Q: What is the target, and where is the site?

A: It is a nodulation protein from the Rhizobium/Agrobacterium group. The site is a helical surface mixing acidic, small and aromatic side chains.

Q: The target sequence is: MSIVGRLISRFPHRELPIRRLLAQSAEFRAVCADYEEALAAMRHWQATNCDAKAKEYGAFASELEAEIVRMLDLSTEPKP

The starting binder, a nanobody, is: QVQLVESGGGLVQPGGSLRLSCAASGFEFSDFPMSWVRQAPGEGFEWVSSIFRLGRVIDGDSAKGRFTTSRDDAKNTLYLQMSNLQPEDTGVYYCATLNYSGDSFRVTSWGQGTQVTVSS

Computed backbone of the complex, before any changes:
């Protein structure tokens, strides 16, 4: 699944700002790429029963998700 | 062509320090997480640390408390500052691009390595 598809699935009401930020922000692309890799790393370590490492990558993914939400919120400021 | 060139290895006494560098070229360095991996004589590879695009470092057990990993995207360079080195740290240290995709990971590029020898 692409990063775009995963983000839209996770935040279904945010498709336009997701697509806009992915096109326009190198920082947003980096956050999203690290998020995807942190989730993949977490799943890898869970599958190999290394719970401490899986927890560490899970915490990292949670931090990145919070940053993604913050960036989306800033980009969707309402206008009169 | 992707190139990773490690440097800074050498012979040190126990308790000593070294700073390793990895000069990267042939790709957009800032787009990739980077890792340090080492191999002691007659042993398999051991993951030392990874640093992600935005600078978060995830350390392996051998690095915690003694080694510091950093990156300078403007210089396309990965660093490993090692302190309190012990004979068990002897080995060849490699710079690598290591990616997780789906629920697996792979190494996409390796450097040639730099030798670190800790001996009295």
């Amino acid at each position: 699944m692409s990063i775009v598809g995963r983000l839209i699935s996770r935040f279904p009401h945010r498709e336009l700002p997701i697509r806009r930020l992915l096109a326009q922000s190198a920082e947003f692309r980096a956050v999203c790429a690290d998020y995807e890799e942190a989730l993949a790393a977490m799943r890898h370590w869970q599958a190999t029963n290394c719970d401490a490492k899986a927890k560490e990558y899970g915490a990292f993914a949670s931090e990145l998700e919070a940053e993604i939400v913050r960036m989306l919120d800033l980009s969707t400021e309402p206008k009169p | 062509q992707v190139q990773l060139v490690e440097s800074g290895g050498g012979l040190v006494q126990p308790g000593g320090s070294l700073r390793l560098s990895c000069a990267a070229s042939g790709f957009e360095f800032s787009d990739f997480p980077m890792s340090w991996v080492r191999q002691a004589p007659g042993e398999g590879f051991e993951w030392v640390s990874s640093i992600f695009r935005l600078g978060r470092v995830i350390d392996g057990d051998s690095a915690k408390g003694r080694f510091t990993t950093s990156r300078d995207d403007a210089k396309n360079t990965l660093y490993l500052q090692m302190s309190n080195l012990q004979p068990e740290d002897t080995g060849v240290y490699y710079c690598a691009t290591l990616n997780y995709s789906g629920d697996s990971f792979r190494v996409t590029s390796w450097g040639q390595g730099t030798q670190v020898t800790v001996s009295s």

How should I read the results?

A: All structures and binding outcomes here are predicted by computer, not measured. Numbering is sequential along each chain, not an antibody scheme. Each round makes replacements in the current lead, the best binder so far, and is compared with it.

Q: Binder Phe52, in CDR2, rests against target Asp34, Tyr57 and Phe60; Gly102, in CDR3, grazes target Ala40 and Arg43. Would Phe52 to Tyr with Gly102 to Asn disrupt binding?

A: Yes, predicted binding is badly disrupted, with no reliable pose. The added hydroxyl may crowd the interface, or losing glycine may strain CDR3.

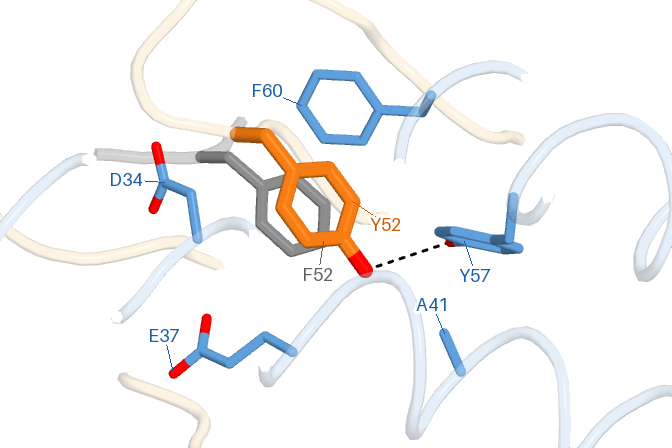
Phe52 to Tyr near target Asp34, Tyr57 and Phe60, with the old side chain gray, the new orange and target residues blue. These views use one predicted model apiece and draw its polar contacts as dashes; the text counts only contacts that most of the models share.

Q: CDR2's Arg53 touches target Ala30 and Ala33, forms salt bridges with Asp34 and Glu37, and makes a backbone hydrogen bond to Asp34. After Arg53 to Lys, how well does the nanobody bind?

A: Probably far less well; no convincing complex is predicted. Lysine keeps the charge, so arginine's broad guanidinium group may be needed to span both acids.

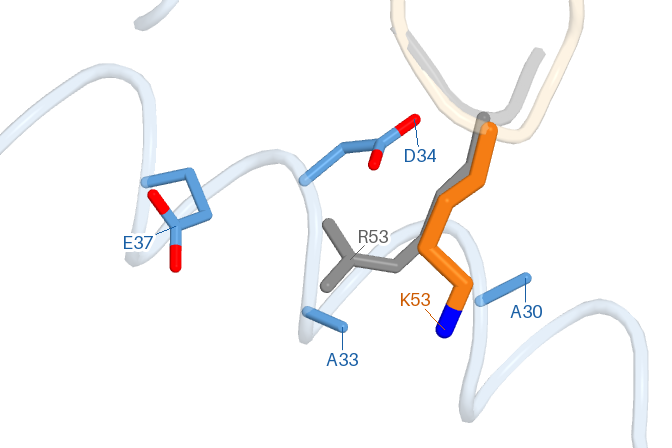
Arg53 to Lys beside target Asp34 and Glu37.

Q: CDR3's Tyr100 lies against target Glu37, Ala40, Ala41 and His44 and hydrogen-bonds to Trp45. Binder Asp103 skims target Ala40, Arg43 and His44. Are Tyr100 to Val and Asp103 to Glu together positive, negative or null for affinity?

A: Negative, the predictions say. Val100 hardly reaches the target and Glu103 has no stable contact. Binder Phe52 gains contact with target Glu37, and framework Lys64 pairs with target Glu56, but losing tyrosine's ring and hydroxyl probably outweighs that.

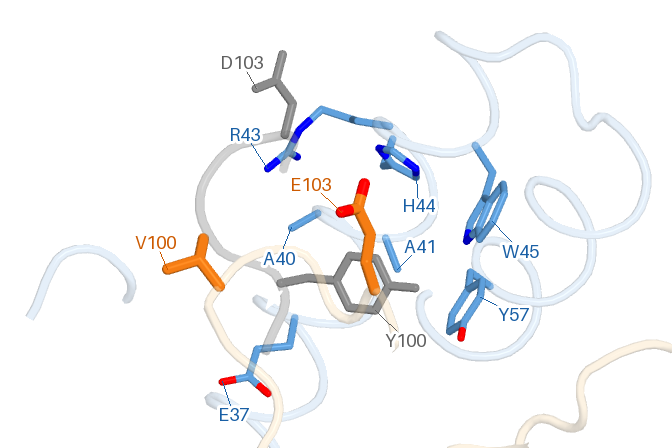
Tyr100 to Val and Asp103 to Glu near target Glu37, Arg43, His44 and Trp45.

Q: CDR2's Leu54 touches target Ala30 and Val31, with a backbone hydrogen bond to Asp34. Binder Ser104 brushes target His44. Do Leu54 to Pro and Ser104 to Asn, with Phe52 to Gly beside the target's aromatic rings, improve binding?

A: No, predicted binding is far worse, without a dependable pose. Glycine removes a ring and proline restricts the backbone, so either could upset CDR2.

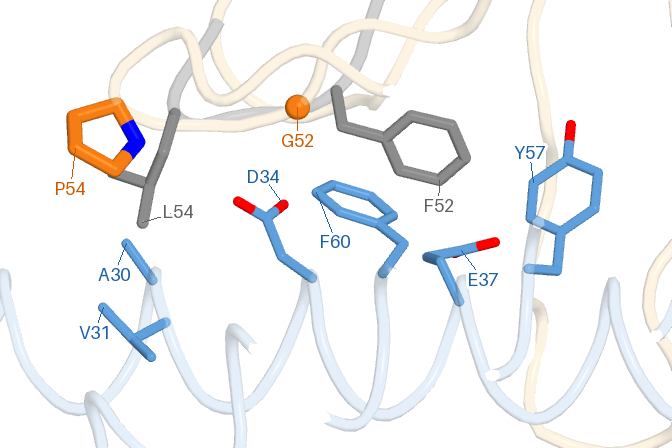
Phe52 to Gly and Leu54 to Pro near target Val31, Asp34 and Phe60.

Q: Binder Ser101 and Ser104 lightly touch target Ala40 and His44, respectively. Ser101 to Ile and Ser104 to Phe, with Arg53 to Lys at the acidic pair, leave binding about equal: true or false?

A: False; the variant is predicted to bind far worse and cannot be confidently placed. Lys53 was damaging alone, so this says little about the serines.

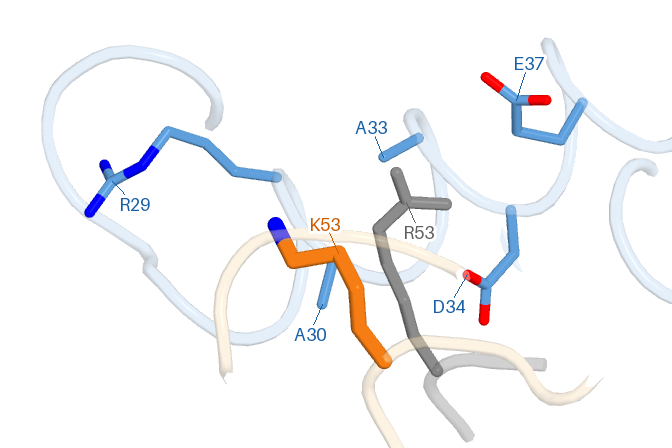
Arg53 to Lys near target Ala33, Asp34 and Glu37.

Q: Binder Arg56 leans on target Phe60 and pairs with Glu63; binder Phe105 meets target His44. Would Arg56 to Ile and Phe105 to Gln, with Leu54 to Phe beside target Val31, disrupt binding?

A: Yes, severely in the prediction, leaving no trustworthy pose. A lost salt bridge, lost ring contact or crowding could each contribute.

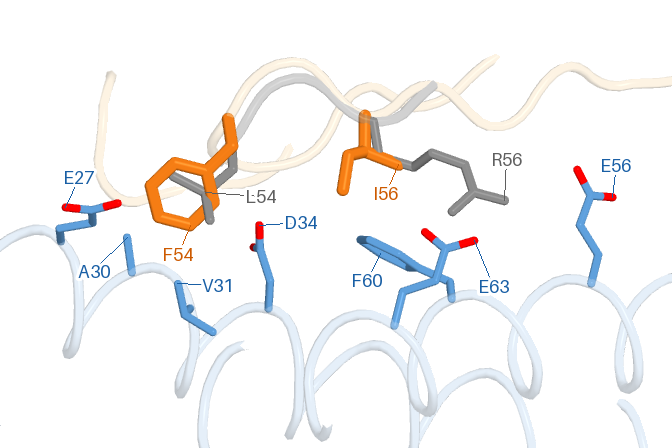
Leu54 to Phe and Arg56 to Ile, overlaid on the earlier pose, near target Val31, Phe60 and Glu63.

Q: After Phe105 to Tyr alone, at that contact with target His44, how well does it bind?

A: Better than before, by prediction, and this becomes the current lead. The ring still meets His44, while binder Asn99 gains a hydrogen bond to target Glu37 and binder Asp103 settles against target Arg43. The benefit may come indirectly, through CDR3's positioning.

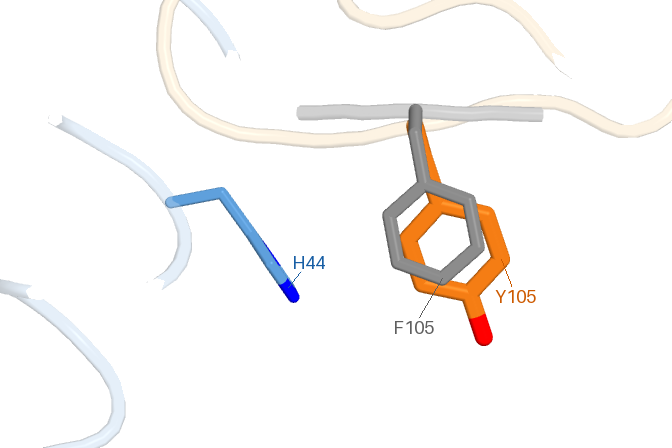
Phe105 to Tyr beside target His44.

Q: At those new contacts with target Glu37 and Arg43, how would you rate Asn99 to Thr with Asp103 to Ser for affinity?

A: Null, most likely, in the model, so the current lead stays. Thr99 touches target Glu37 without the hydrogen bond, and Ser103 still meets target Arg43. Both positions seem to tolerate small polar residues.

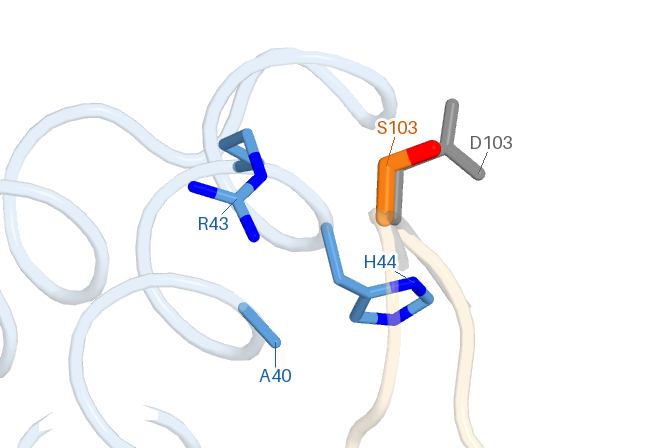
Asp103 to Ser near target Ala40, Arg43 and His44.

Q: Does Leu54 to Trp, at target Ala30 and Val31, with Ser101 to Val, near target Ala40, make it bind better?

A: No, it is expected to bind far worse, and no clear pose emerges. Tryptophan may be too bulky against this helix, though valine's effect is not separated.

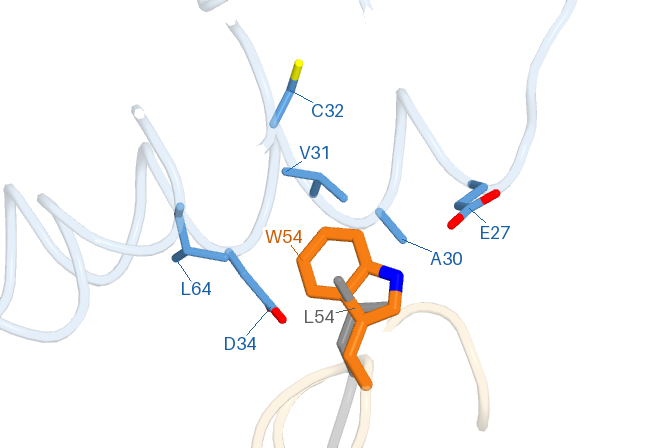
Leu54 to Trp, overlaid on the earlier pose, near target Ala30 and Val31.

Q: Binder Phe52 contacts target Tyr57 and Phe60, while binder Tyr100 and Tyr105 share target His44. With Phe52 to Arg, Tyr100 to Trp and Tyr105 to Asn, binding matches the current lead: true or false?

A: False; computed binding is far weaker and the placement uncertain. Altering these aromatic contacts together probably spoils the fit.

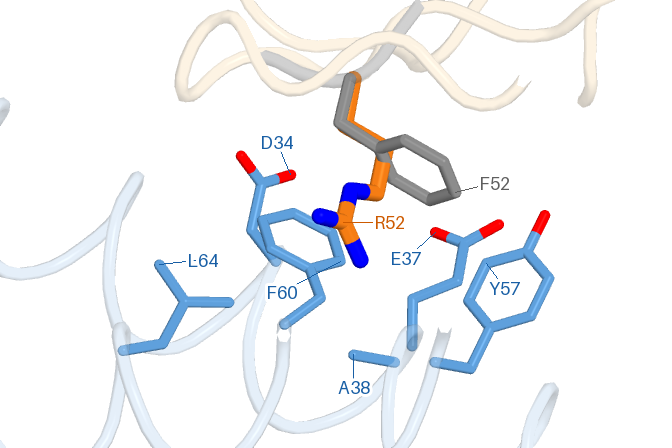
Phe52 to Arg, overlaid on the earlier pose, near target Asp34, Tyr57 and Phe60.

Q: Binder Ile58 sits against target Glu56 and Tyr57. Would Ile58 to Ser disrupt binding, combined with Arg53 to Lys and Leu54 to Lys around target Asp34?

A: Yes, modelled binding falls sharply, with no credible pose. Lys53 could again account for it, masking the other replacements.

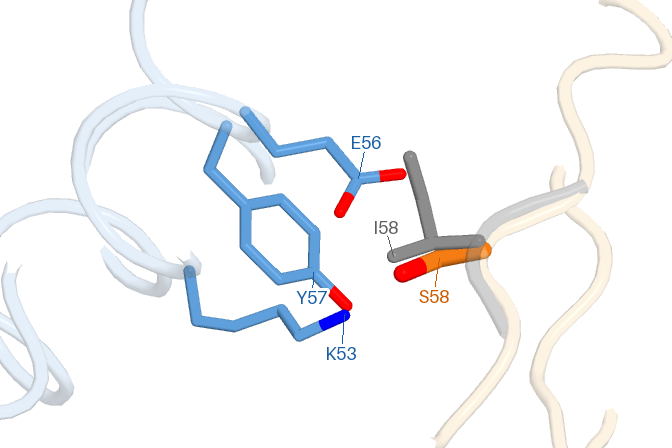
Ile58 to Ser, overlaid on the earlier pose, near target Lys53, Glu56 and Tyr57.

Q: Binder Phe52 touches target Asp34, Glu37, Tyr57 and Phe60, and binder Leu54 covers target Ala30 and Val31. After Phe52 to Trp and Leu54 to Thr, how well does it bind?

A: Predicted binding improves, and both join the current lead. Trp52 also reaches target Ala38, while Thr54 keeps leucine's contacts and adds a hydrogen bond to target Asp34. Binder Tyr100 now presses against target Trp45, though binder Asp59 loses a backbone hydrogen bond to target Lys53. A broader ring and a small hydroxyl partner for the acid plausibly help, but neither is tested alone.

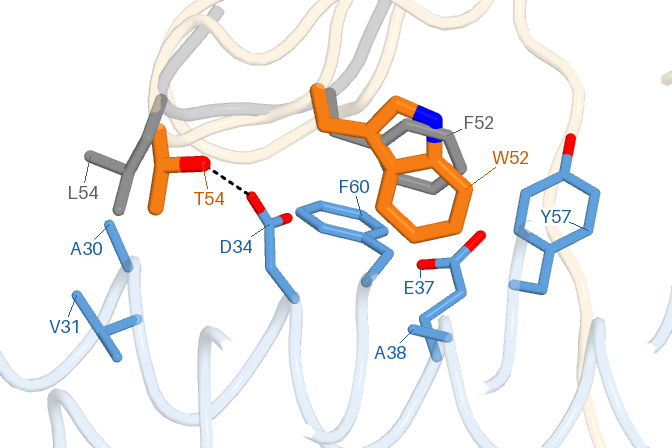
Phe52 to Trp and Leu54 to Thr near target Asp34, Ala38, Tyr57 and Phe60.

Q: Take Trp52 to Phe, Asn99 to Ala and Tyr105 to Phe, at target Ala38, Glu37 and His44, respectively. Positive, negative or null?

A: Negative for predicted affinity. Phe105 keeps its contact, but Phe52 misses target Ala38, Ala99 loses the hydrogen bond, and binder Tyr100 no longer presses on target Trp45. Those losses probably add up.

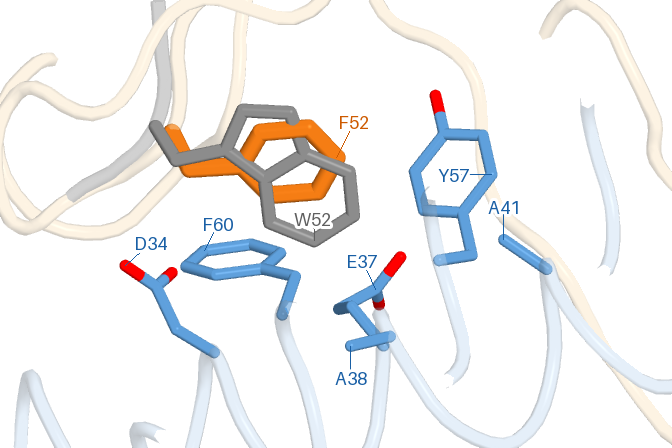
Trp52 to Phe near target Ala38, Tyr57 and Phe60.

Q: Binder Tyr100 spans the target helix from Glu37 to Trp45. Does Tyr100 to Glu improve binding?

A: No, it is predicted to bind worse. Glu100 only grazes target Glu37, and binder Asn99 and Tyr105 lose their hydrogen bond and ring contact, respectively. Glutamate lacks the ring's surface and may be repelled by Glu37.

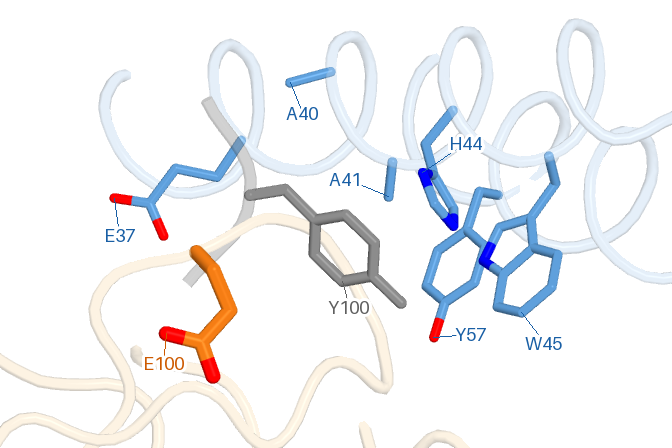
Tyr100 to Glu near target Glu37, His44 and Trp45.

Q: Binder Met34, in CDR1, has no lasting target contact. Met34 to Leu leaves binding about equal: true or false?

A: False; modelled binding is worse. Leu34 makes no stable contact either, so direct contacts do not explain it. Binder Asn99 loses its hydrogen bond to target Glu37, suggesting that methionine supports the loops from within.

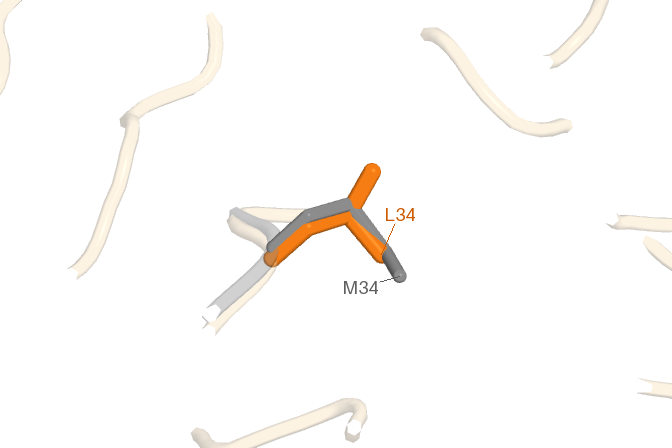
Met34 to Leu in the binder.

Q: CDR1's Pro33 just brushes target Glu37, to which binder Asn99 hydrogen-bonds. Would Pro33 to Ile and Asn99 to Ser, with Tyr105 to Phe at target His44, disrupt binding?

A: No, they enhance predicted binding, and this becomes the current lead. Ile33 nestles against target Glu37, Ser99 keeps the hydrogen bond, and Phe105 still meets target His44. Binder Asp103 gains contact with target Ala40 and a salt bridge to Arg43. Closer packing may explain the gain, but no single replacement can be credited.

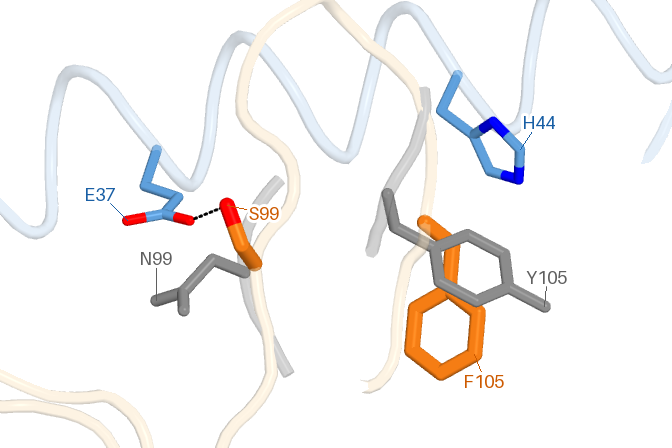
Asn99 to Ser and Tyr105 to Phe near target Glu37 and His44.

Q: Binder Arg53 bridges the target's acids, while Tyr100 and Phe105 touch target His44. After Arg53 to Tyr, Tyr100 to Ala and Phe105 to Ser, how well does it bind?

A: Probably far less well, with no reliable complex predicted. CDR2 and CDR3 likely lose their anchors together.

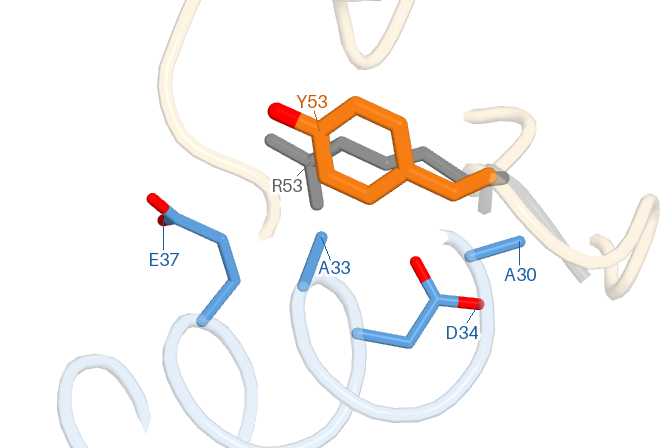
Arg53 to Tyr beside target Asp34 and Glu37.

Q: Binder Arg53 pairs with target Asp34 and Glu37, and binder Arg56 with target Glu63. How would you rate Arg53 to Tyr with Arg56 to Phe?

A: Strongly negative for expected affinity, with no well-defined pose. Neutral rings cannot form those salt bridges, which is the likely cause.

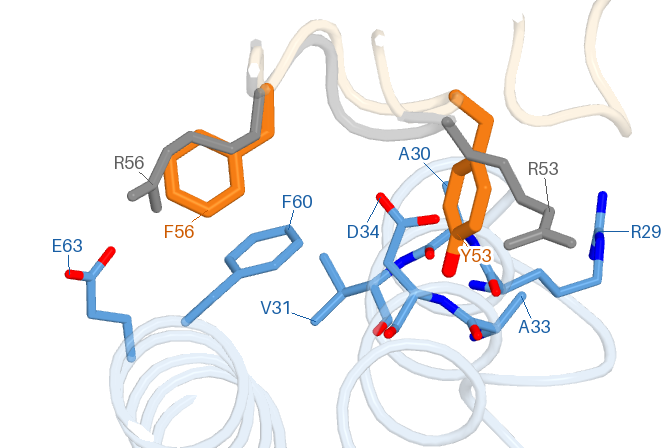
Arg53 to Tyr and Arg56 to Phe, overlaid on the earlier pose, near target Asp34, Phe60 and Glu63.

Q: Which design is best overall?

A: The one carrying Pro33 to Ile, Phe52 to Trp, Leu54 to Thr and Asn99 to Ser. It is predicted to bind far better than the start, with a confidently modelled interface: QVQLVESGGGLVQPGGSLRLSCAASGFEFSDFIMSWVRQAPGEGFEWVSSIWRTGRVIDGDSAKGRFTTSRDDAKNTLYLQMSNLQPEDTGVYYCATLSYSGDSFRVTSWGQGTQVTVSS

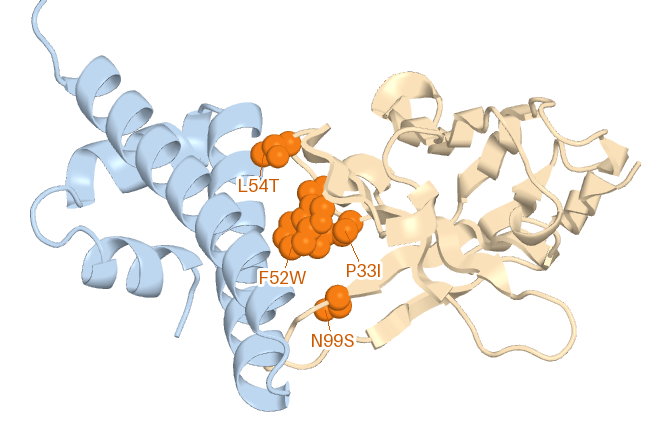
The final complex, with the target pale blue, the binder pale orange and side chains differing from the start as orange spheres.

Q: What does this target want from a binder?

A: The predictions favor a CDR2 that surrounds target Asp34 and Glu37: arginine at 53 for both acids, with tryptophan at 52 reaching the target's aromatic rings and a small hydrogen-bonding threonine at 54. Binder Arg56 pairs with target Glu63 and binder Ile58 covers target Tyr57, though neither is varied alone.

In CDR3 they favor tyrosine at 100, hydrogen-bonded to target Trp45, an aromatic ring at 105 against target His44, and small polar residues at 99 and 103. In CDR1, the best design has isoleucine at 33 and keeps methionine at 34.

They argue against lysine at binder position 53, glutamate at 100 and leucine at 34. Proline or large rings at 54, and nonaromatic residues at 52, also look unfavorable, but that evidence comes only from combined replacements.